# Reading a nanobody interface with MntR

Our target is the transcriptional regulator MntR from Alphaproteobacteria: MKKTRFSSPKYFKLSKKQNANEILEDYVEAIEEISKDKKDVKNIDLSKYFGVSKATINKNIKRLIKAKLVTSEKYKSIHLTSNGKTLALDSNVRHEIVFKFLRKIGVPKKIAEEDSEGMEHHISSYTLKIMKSLI

Our starting binder is this nanobody: EVQLVESGGGLVQPGGSLTLSCAASGSIAGFNTLAWYRQAPGKKRELVAGITILEATNYMDSVKGRFTISRDNAKNSVYLQMNSLRAEDTAVYYCTAFVLPKGTGLSETYWGQGTLVTVSS

Co-folded model of the target and the binder:
């Protein structure tokens, strides 16, 4: 799944107190998505996916390792831990619910994709459950 | 700060069933991931099943179709229904919860003390 530039703007999210985890969630989701097509996910794959420098990828991979969401092998192969895989699953389900709900209320596909990406990290599980029941 | 207490372990014959329960001392509604891990003697601890805040599930391959994880946020409880038990399912089973960092903090993982499941004739 391709990320919009709204998932990358470093200053747009400063007003939201839950933003610290968004990068972690975006990365585990990306790693899981790329791993469907490749056995070994590498820094270059993430650099292409996000459209950012290898230096930025390296910084964020270190954050993921510290959070115990990934491990990194000698050949720069990146693997999700059990926690990383489960978090990626949660992020995918969350995105799907918001997207389908927006589509159901008439939001065009491109706008629904962008808005769901921006909303999914800031909606309570209670609200998501109700949204799910309406799609 | 949150305590997890497992129950329901015991001795069971091959082919039998057990239900493991995990009671939390506080609300589980906000936990990103709840899971069961197991560790057999001399083996690494391994993820058995996980369940997300939205109730999406994942399972290790060897337990798919036999084990079912569920969560009940109203009872602050997580369950593992284990059917068609085999000798290789013998292990200490741990309830876990994973919470993403808030702000600049670190992720948090909470572990129960474990409950022993023995599958033996």
């Amino acid at each position: 799944m391709k990320k919009t530039r709204f998932s990358s703007p470093k200053y747009f999210k400063l007003s939201k107190k839950q933003n610290a985890n968004e990068i972690l969630e975006d990365y585990v989701e990306a790693i899981e998505e790329i791993s469907k097509d490749k056995k070994d996910v590498k820094n270059i794959d993430l650099s292409k996916y996000f459209g950012v420098s290898k230096a930025t990828i390296n910084k964020n991979i270190k954050r993921l390792i510290k959070a115990k969401l990934v491990t990194s092998e000698k050949y720069k192969s990146i693997h999700l831990t059990s926690n990383g895989k489960t978090l990626a699953l949660d992020s995918n389900v969350r995105h799907e619910i918001v997207f389908k709900f927006l589509r159901k209320i008439g939001v065009p596909k491109k706008i629904a994709e962008e808005d769901s990406e921006g909303m999914e990290h800031h909606i309570s599980s209670y609200t998501l459950k109700i949204m799910k029941s309406l799609i | 700060e949150v305590q997890l207490v497992e129950s329901g372990g015991g001795l069971v014959q091959p082919g039998g069933s057990l239900t493991l329960s995990c009671a939390a001392s506080g609300s589980i509604a906000g936990f990103n991931t709840l899971a069961w891990y197991r560790q057999a003697p001399g083996k690494k601890r391994e993820l058995v099943a996980g369940i997300t805040i939205l109730e999406a599930t994942n399972y290790m391959d060897s337990v798919k179709g036999r084990f079912t994880i569920s969560r009940d946020n109203a009872k602050n409880s997580v369950y593992l229904q284990m059917n068609s038990l085999r000798a290789e399912d013998t292990a200490v089973y741990y309830c876990t919860a994973f919470v993403l960092p808030k702000g600049t903090g670190l992720s948090e993982t909470y572990w129960g003390q474990g409950t022993l499941v023995t599958v033996s004739s």

Numbering runs sequentially along each chain, rather than by an antibody scheme. The structures and binding effects we discuss may be plausible, but all are computed and none is measured.

The site is mostly helical. The nanobody's CDR1 rests on MntR's Thr86, and CDR2 covers target residues Leu89, Asp90, Val93, Ile97, Ser125 and Leu128. CDR3 spans the target's Asn21, Lys66, Ala67, Leu69, Asn83 and Leu87. We compare each variant with its parent, the best design up to that point.

## CDR3 and CDR1 around MntR's Leu87

We begin in CDR3 with Leu100→Tyr, and the short version is that predicted binding is worse. The leucine lies against the target's Leu87, a natural pairing of aliphatic side chains. With tyrosine, no reliable binding pose emerges, so we can only infer that a rigid ring with a polar tip fits poorly.

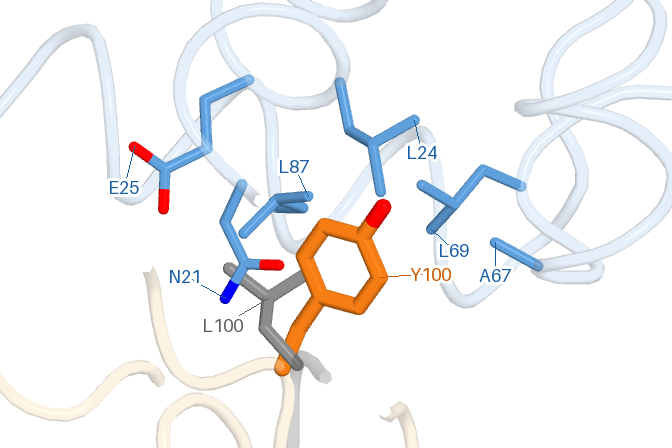
Leu100→Tyr on the parent's pose, with the old side chain gray, the new one orange, and target residues including Asn21, Leu69 and Leu87 blue. These views use one predicted model apiece and draw its polar contacts as dashes; the text counts only contacts that most of the models share.

Next is Leu100→Thr, whose computed effect on binding is negative. The nanobody's placement becomes uncertain. Threonine is shorter and more polar than leucine, and may fail to reach MntR's Leu87.

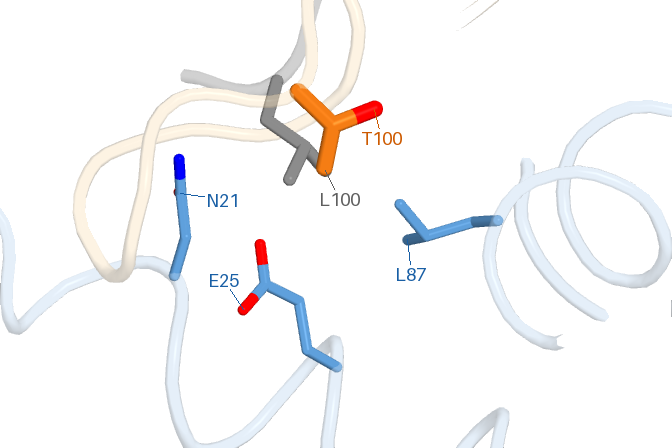
Leu100→Thr on the parent's pose, with target residues Asn21, Glu25 and Leu87.

Now to CDR1. Carrying Thr33→Tyr, the modelled complex appears less stable than the parent. The small threonine sits against the target's Thr86, and the variant has no dependable pose. Perhaps there is too little room for an aromatic ring.

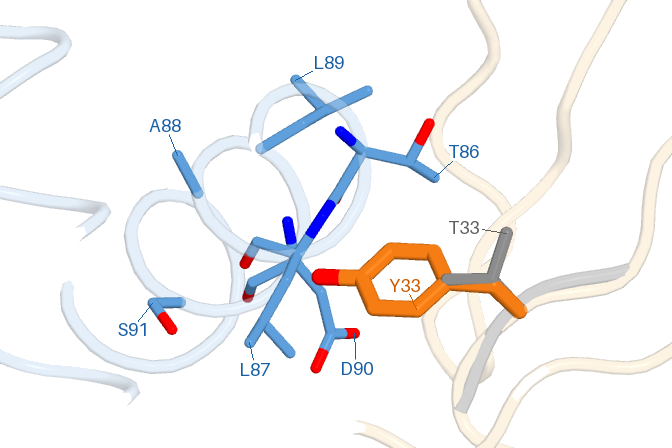
Thr33→Tyr on the parent's pose, beside the target stretch from Thr86 to Ser91.

Back in CDR3 we have Phe98→Thr: in short, we expect worse binding. The parent's ring lies across MntR's Leu69 and Asn83. Threonine probably cannot cover that surface, though the variant's structure is too uncertain to confirm this.

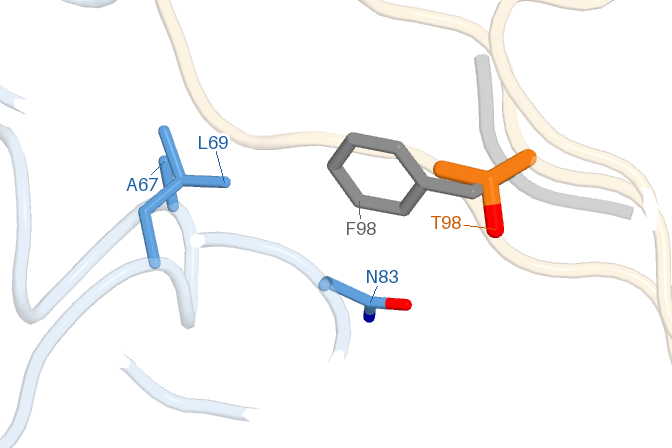
Phe98→Thr on the parent's pose, with target residues Ala67, Leu69 and Asn83.

Take Leu100→Met together with Ser107→Gly, both in CDR3. Their predicted effect is neutral. Met100 trades the target's Leu87 for Asn21, Leu24 and Leu69, and the binder's backbone at Met100 and Gly105 hydrogen bonds to that asparagine. Meanwhile, Gly107 only grazes MntR's Ala67, losing serine's hydrogen bond to its backbone. Gains may offset losses, or both substitutions may matter little. Neither is carried forward.

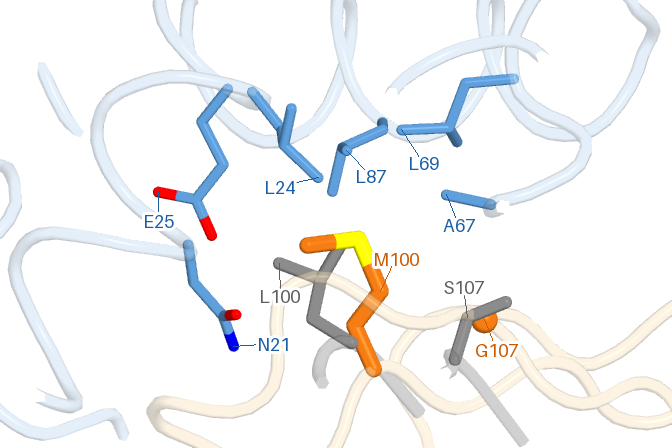
Leu100→Met and Ser107→Gly, with target residues including Asn21, Leu24, Ala67 and Leu69.

With Leu100→Asn, the computed complex looks less stable than the parent, and it has no clear pose. Asparagine resembles leucine in shape but is polar, which suggests that the surface around MntR's Leu87 calls for hydrophobic character as well as size.

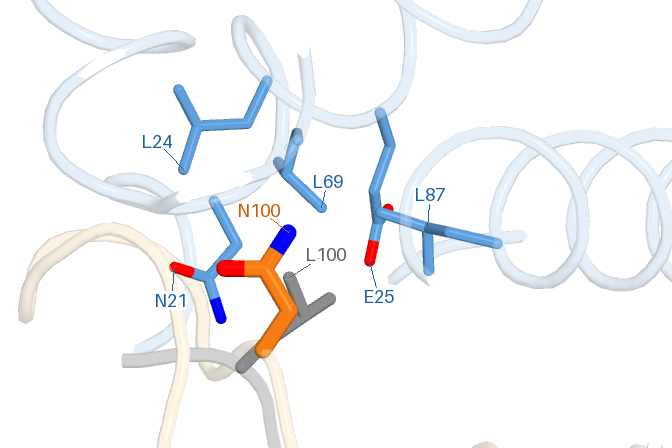
Leu100→Asn on the parent's pose, with target residues including Asn21, Leu24 and Leu87.

## The CDR3 loop near MntR's Lys17 and Asn21

What about Gly103→Met? Briefly, predicted binding is worse. The glycine only brushes the target's Lys17, so lost packing hardly explains why the variant cannot be placed reliably. The loop may need glycine's flexibility or small size.

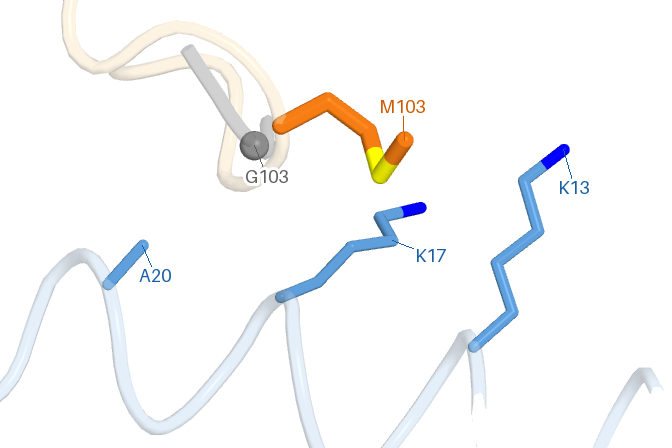
Gly103→Met, with target residues Lys13, Lys17 and Ala20.

For Leu100→Pro, the modelled effect is negative, and the pose is doubtful. Proline lacks leucine's reach toward MntR's Leu87. It also restricts the backbone just before the binder's Pro101, which hydrogen bonds through its backbone to the target's Asn21 in the parent. Either could matter.

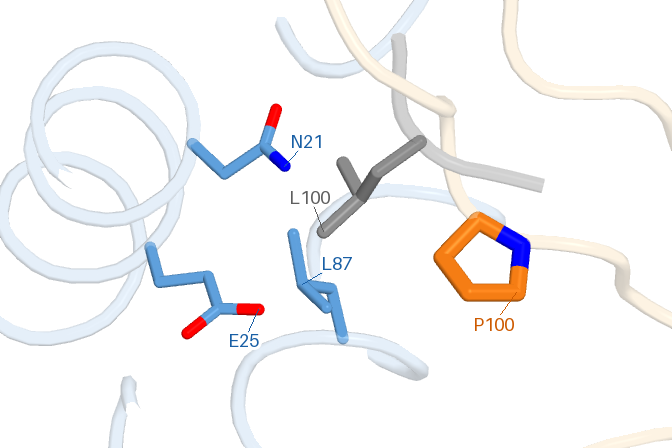
Leu100→Pro, with target residues Asn21, Glu25 and Leu87.

Carrying Leu100→Gly, the complex is predicted to be less stable than the parent. No side chain remains to meet MntR's Leu87, and no convincing pose appears. Lost hydrophobic packing is the simplest reading, although a looser loop could contribute.

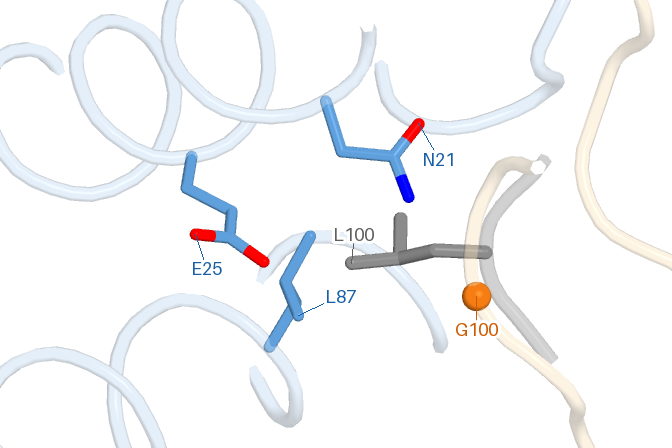
Leu100→Gly on the parent's pose, with target residues Asn21, Glu25 and Leu87.

## CDR2 and the flanks of CDR3

This variant pairs Thr52→Ser in CDR2 with Phe98→Leu in CDR3. The short version is no real change in predicted binding. Where threonine rests on MntR's Leu89 and Asp90, serine hydrogen bonds to Asp90. Leu98 keeps the target's Asn83 but loses Leu69. Elsewhere, the binder's Leu54 meets target Asp90, and the backbone of binder Gly105 bonds to target Asn21. The pair alone cannot tell us what each substitution does, and the parent stays.

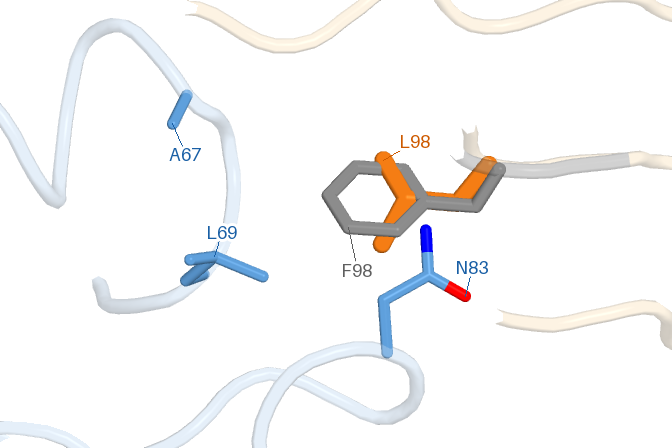
Phe98→Leu, with target residues Ala67, Leu69 and Asn83.

Combine Leu100→Arg with Ser107→Met, and the computed effect is negative. Arginine brings charge to a position facing MntR's Leu87, while methionine removes the hydroxyl that bonds to the target's Ala67. With both changed and no trustworthy pose, we cannot divide the blame.

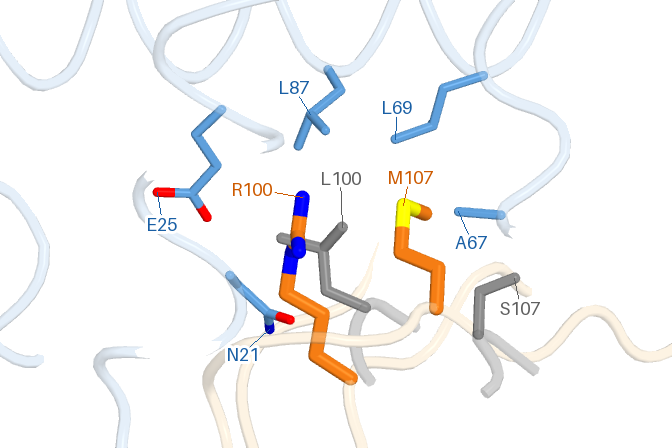
Leu100→Arg and Ser107→Met on the parent's pose, with target residues including Glu25, Ala67 and Leu87.

With Phe98→Ser, the modelled complex appears less stable than the parent. As with threonine, the pose is unresolved. A small polar side chain seems a poor replacement for a ring covering MntR's Leu69 and Asn83.

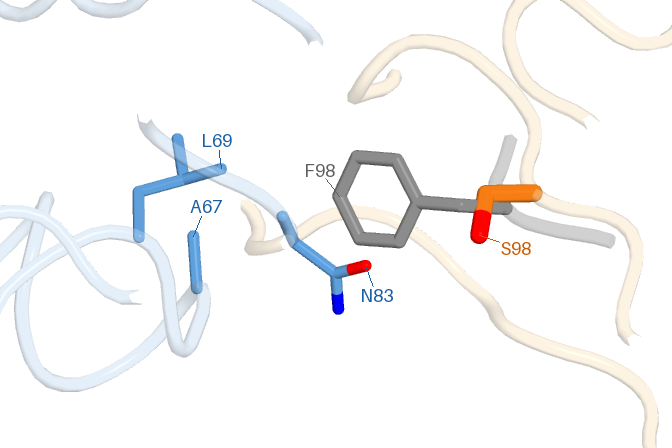
Phe98→Ser on the parent's pose, with target residues Ala67, Leu69 and Asn83.

Now consider Thr52→Ser alone: in a word, predicted binding is better. Serine gives up MntR's Leu89 but stays against Asp90 and gains a hydrogen bond to it. The binder's Leu54 also settles against that aspartate and bonds to it through its backbone. Removing a methyl group plausibly lets CDR2 fit around the carboxylate. This result also suggests that Phe98→Leu cancels the benefit in the earlier pair. The Ser52 variant becomes our parent.

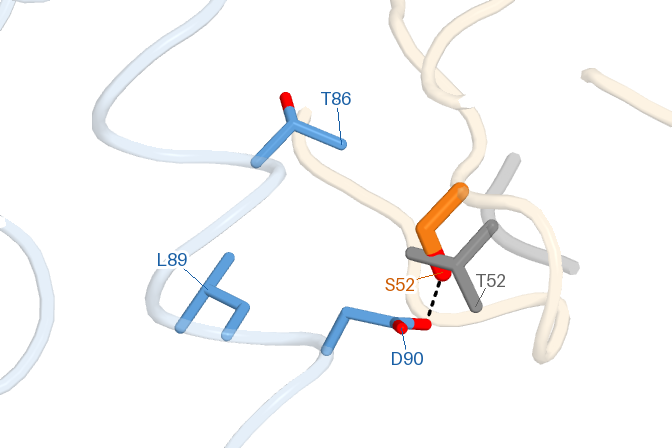
Thr52→Ser, with target residues Thr86, Leu89 and Asp90.

On this parent we add Leu54→Trp in CDR2 and Phe98→Leu. The expected effect on binding is negative. Tryptophan retains leucine's contacts with MntR's Asp90, Val93, Arg94 and Leu128, and extends to Ile97, Ser125, Lys129 and Lys132. Leu98 again loses the target's Leu69. A wider footprint is therefore no guarantee of improvement, but we cannot judge tryptophan separately. Neither substitution is kept.

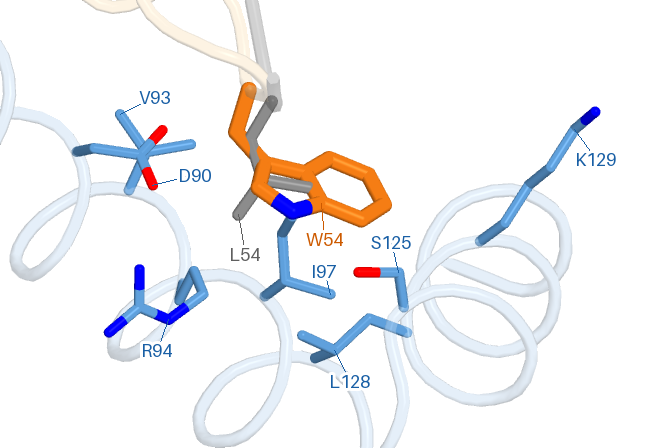
Leu54→Trp, with target residues including Asp90, Val93, Ile97 and Leu128.

Carrying Ser107→Asp, the computed complex appears far less stable than the parent. Serine nestles against MntR's Ala67 and hydrogen bonds to its backbone, whereas the variant finds no credible pose. Losing that bond is probably only part of the story, since glycine is tolerated alongside Met100. A carboxylate pressed near a backbone carbonyl may be costly, even with the target's Lys66 and Lys68 nearby.

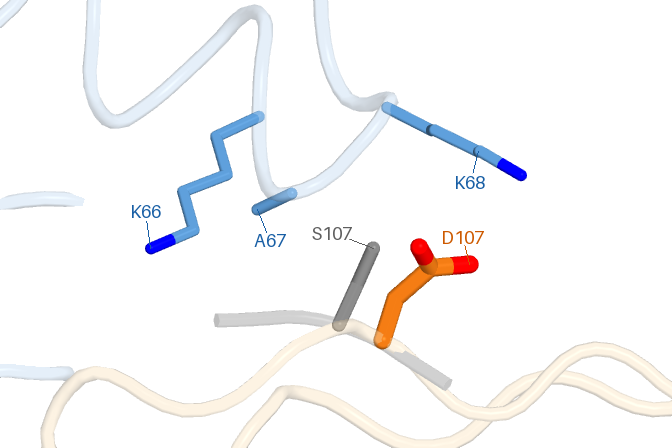
Ser107→Asp, with target residues Lys66, Ala67 and Lys68.

## Contacts along MntR's helix from Ser82 to Asp90

Here we have Ile53→Gln in CDR2 and Thr109→Gln in CDR3. The short version is better predicted binding. Position 53 exchanges packing against MntR's Ser125 for a hydrogen bond from its own backbone to the target's Asp90. Position 109, previously without a lasting contact, now hydrogen bonds to target Asn83, plausibly thanks to glutamine's length. The target's Thr86 also gains a hydrogen bond with the binder's Thr33 and packing from its Ser52. We cannot credit either glutamine alone, and both join Ser52 in the new parent.

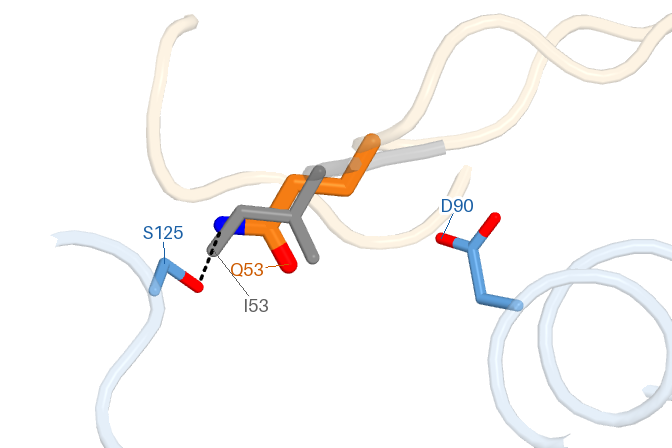
Ile53→Gln, with target residues Asp90 and Ser125.

For Gly103→Gln in CDR3, the predicted effect is negative. Glycine skims MntR's Lys17, Gln18 and Asn21, while glutamine holds no steady contact. Other contacts shift too. The binder's Tyr37 bonds to target Ser82, and binder Leu100 gains target Leu69 and Leu87. However, binder Thr33 loses its packing against target Asn83 and its bond to Thr86, and binder Ser52 leaves that threonine. As with methionine, a side chain here may disturb the loop, so glycine stays.

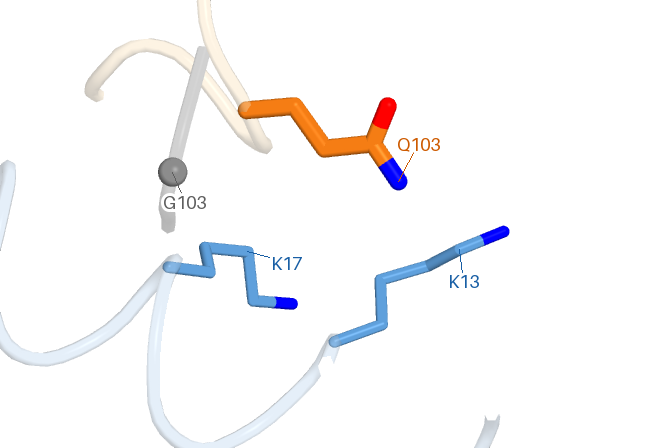
Gly103→Gln, with the parent laid onto the variant's pose near target residues Lys13 and Lys17.

With Thr33→Val in CDR1, the modelled complex appears more stable than the parent. Valine keeps threonine's shape but replaces the hydroxyl with a methyl. It still rests on MntR's Thr86, without the hydrogen bond or the contact with target Asn83, and the binder's Asn58 now bonds to that threonine instead. The binder also loses Ser52's packing there, along with the backbone bonds from its Gln53 and Gly105 to the target. These contacts do not explain the gain by themselves. A compact nonpolar group may simply be cheaper to bury, while avoiding tyrosine's bulk. Valine is kept.

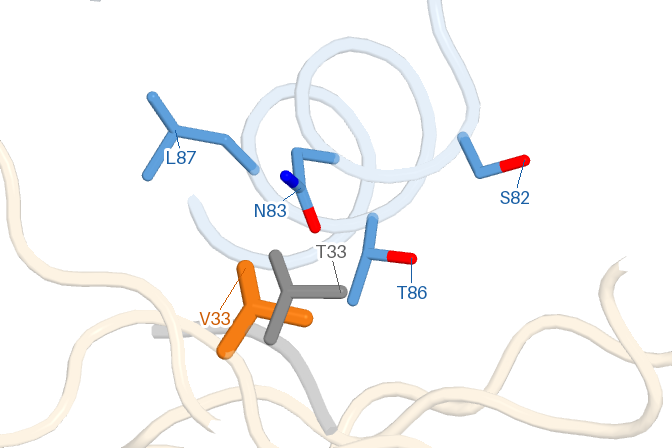
Thr33→Val, with target residues Ser82, Asn83, Thr86 and Leu87.

## The whole interface

The best design carries Thr33→Val, Thr52→Ser, Ile53→Gln and Thr109→Gln. Its interface is confidently modelled, and its predicted binding is far better than that of the start.

Here is its sequence: EVQLVESGGGLVQPGGSLTLSCAASGSIAGFNVLAWYRQAPGKKRELVAGISQLEATNYMDSVKGRFTISRDNAKNSVYLQMNSLRAEDTAVYYCTAFVLPKGTGLSEQYWGQGTLVTVSS

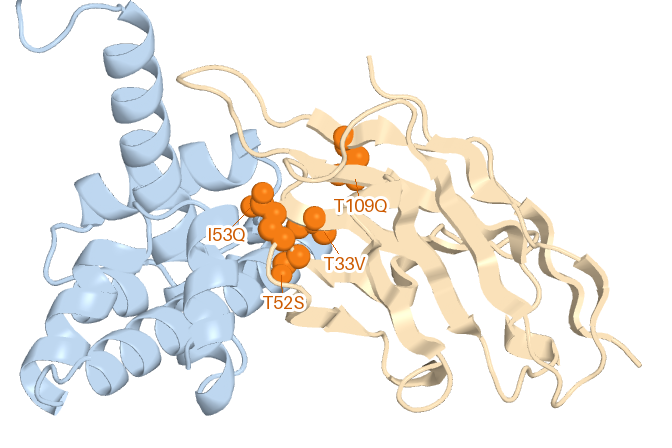
The whole final complex, with MntR pale blue, the nanobody pale orange, and side chains that differ from the start as orange spheres.

So what does MntR want from a binder? In CDR3, the predictions favor hydrophobic side chains with enough reach: Phe98 against the target's Leu69 and Asn83, and Leu100 against its Asn21, Leu69 and Leu87. Methionine may also serve at position 100. The binder's Pro101 and Ser107 supply hydrogen bonds to target Asn21 and Ala67 respectively, while binder Leu106 rests on target Lys66.

Along the target helix bearing Thr86 and Asp90, the predictions favor a compact valine at binder position 33 and a small hydrogen bond donor, serine, at 52. They also favor glutamines at 53 and 109, taken as a pair. The binder's Leu54 bonds through its backbone to target Asp90, while its side chain covers the target's Val93 and Leu128.

The predictions argue against small polar residues at binder position 98, and against short, polar or ring-shaped ones at 100. They also discourage tyrosine at 33, long side chains in place of Gly103 and, most strongly, aspartate at 107.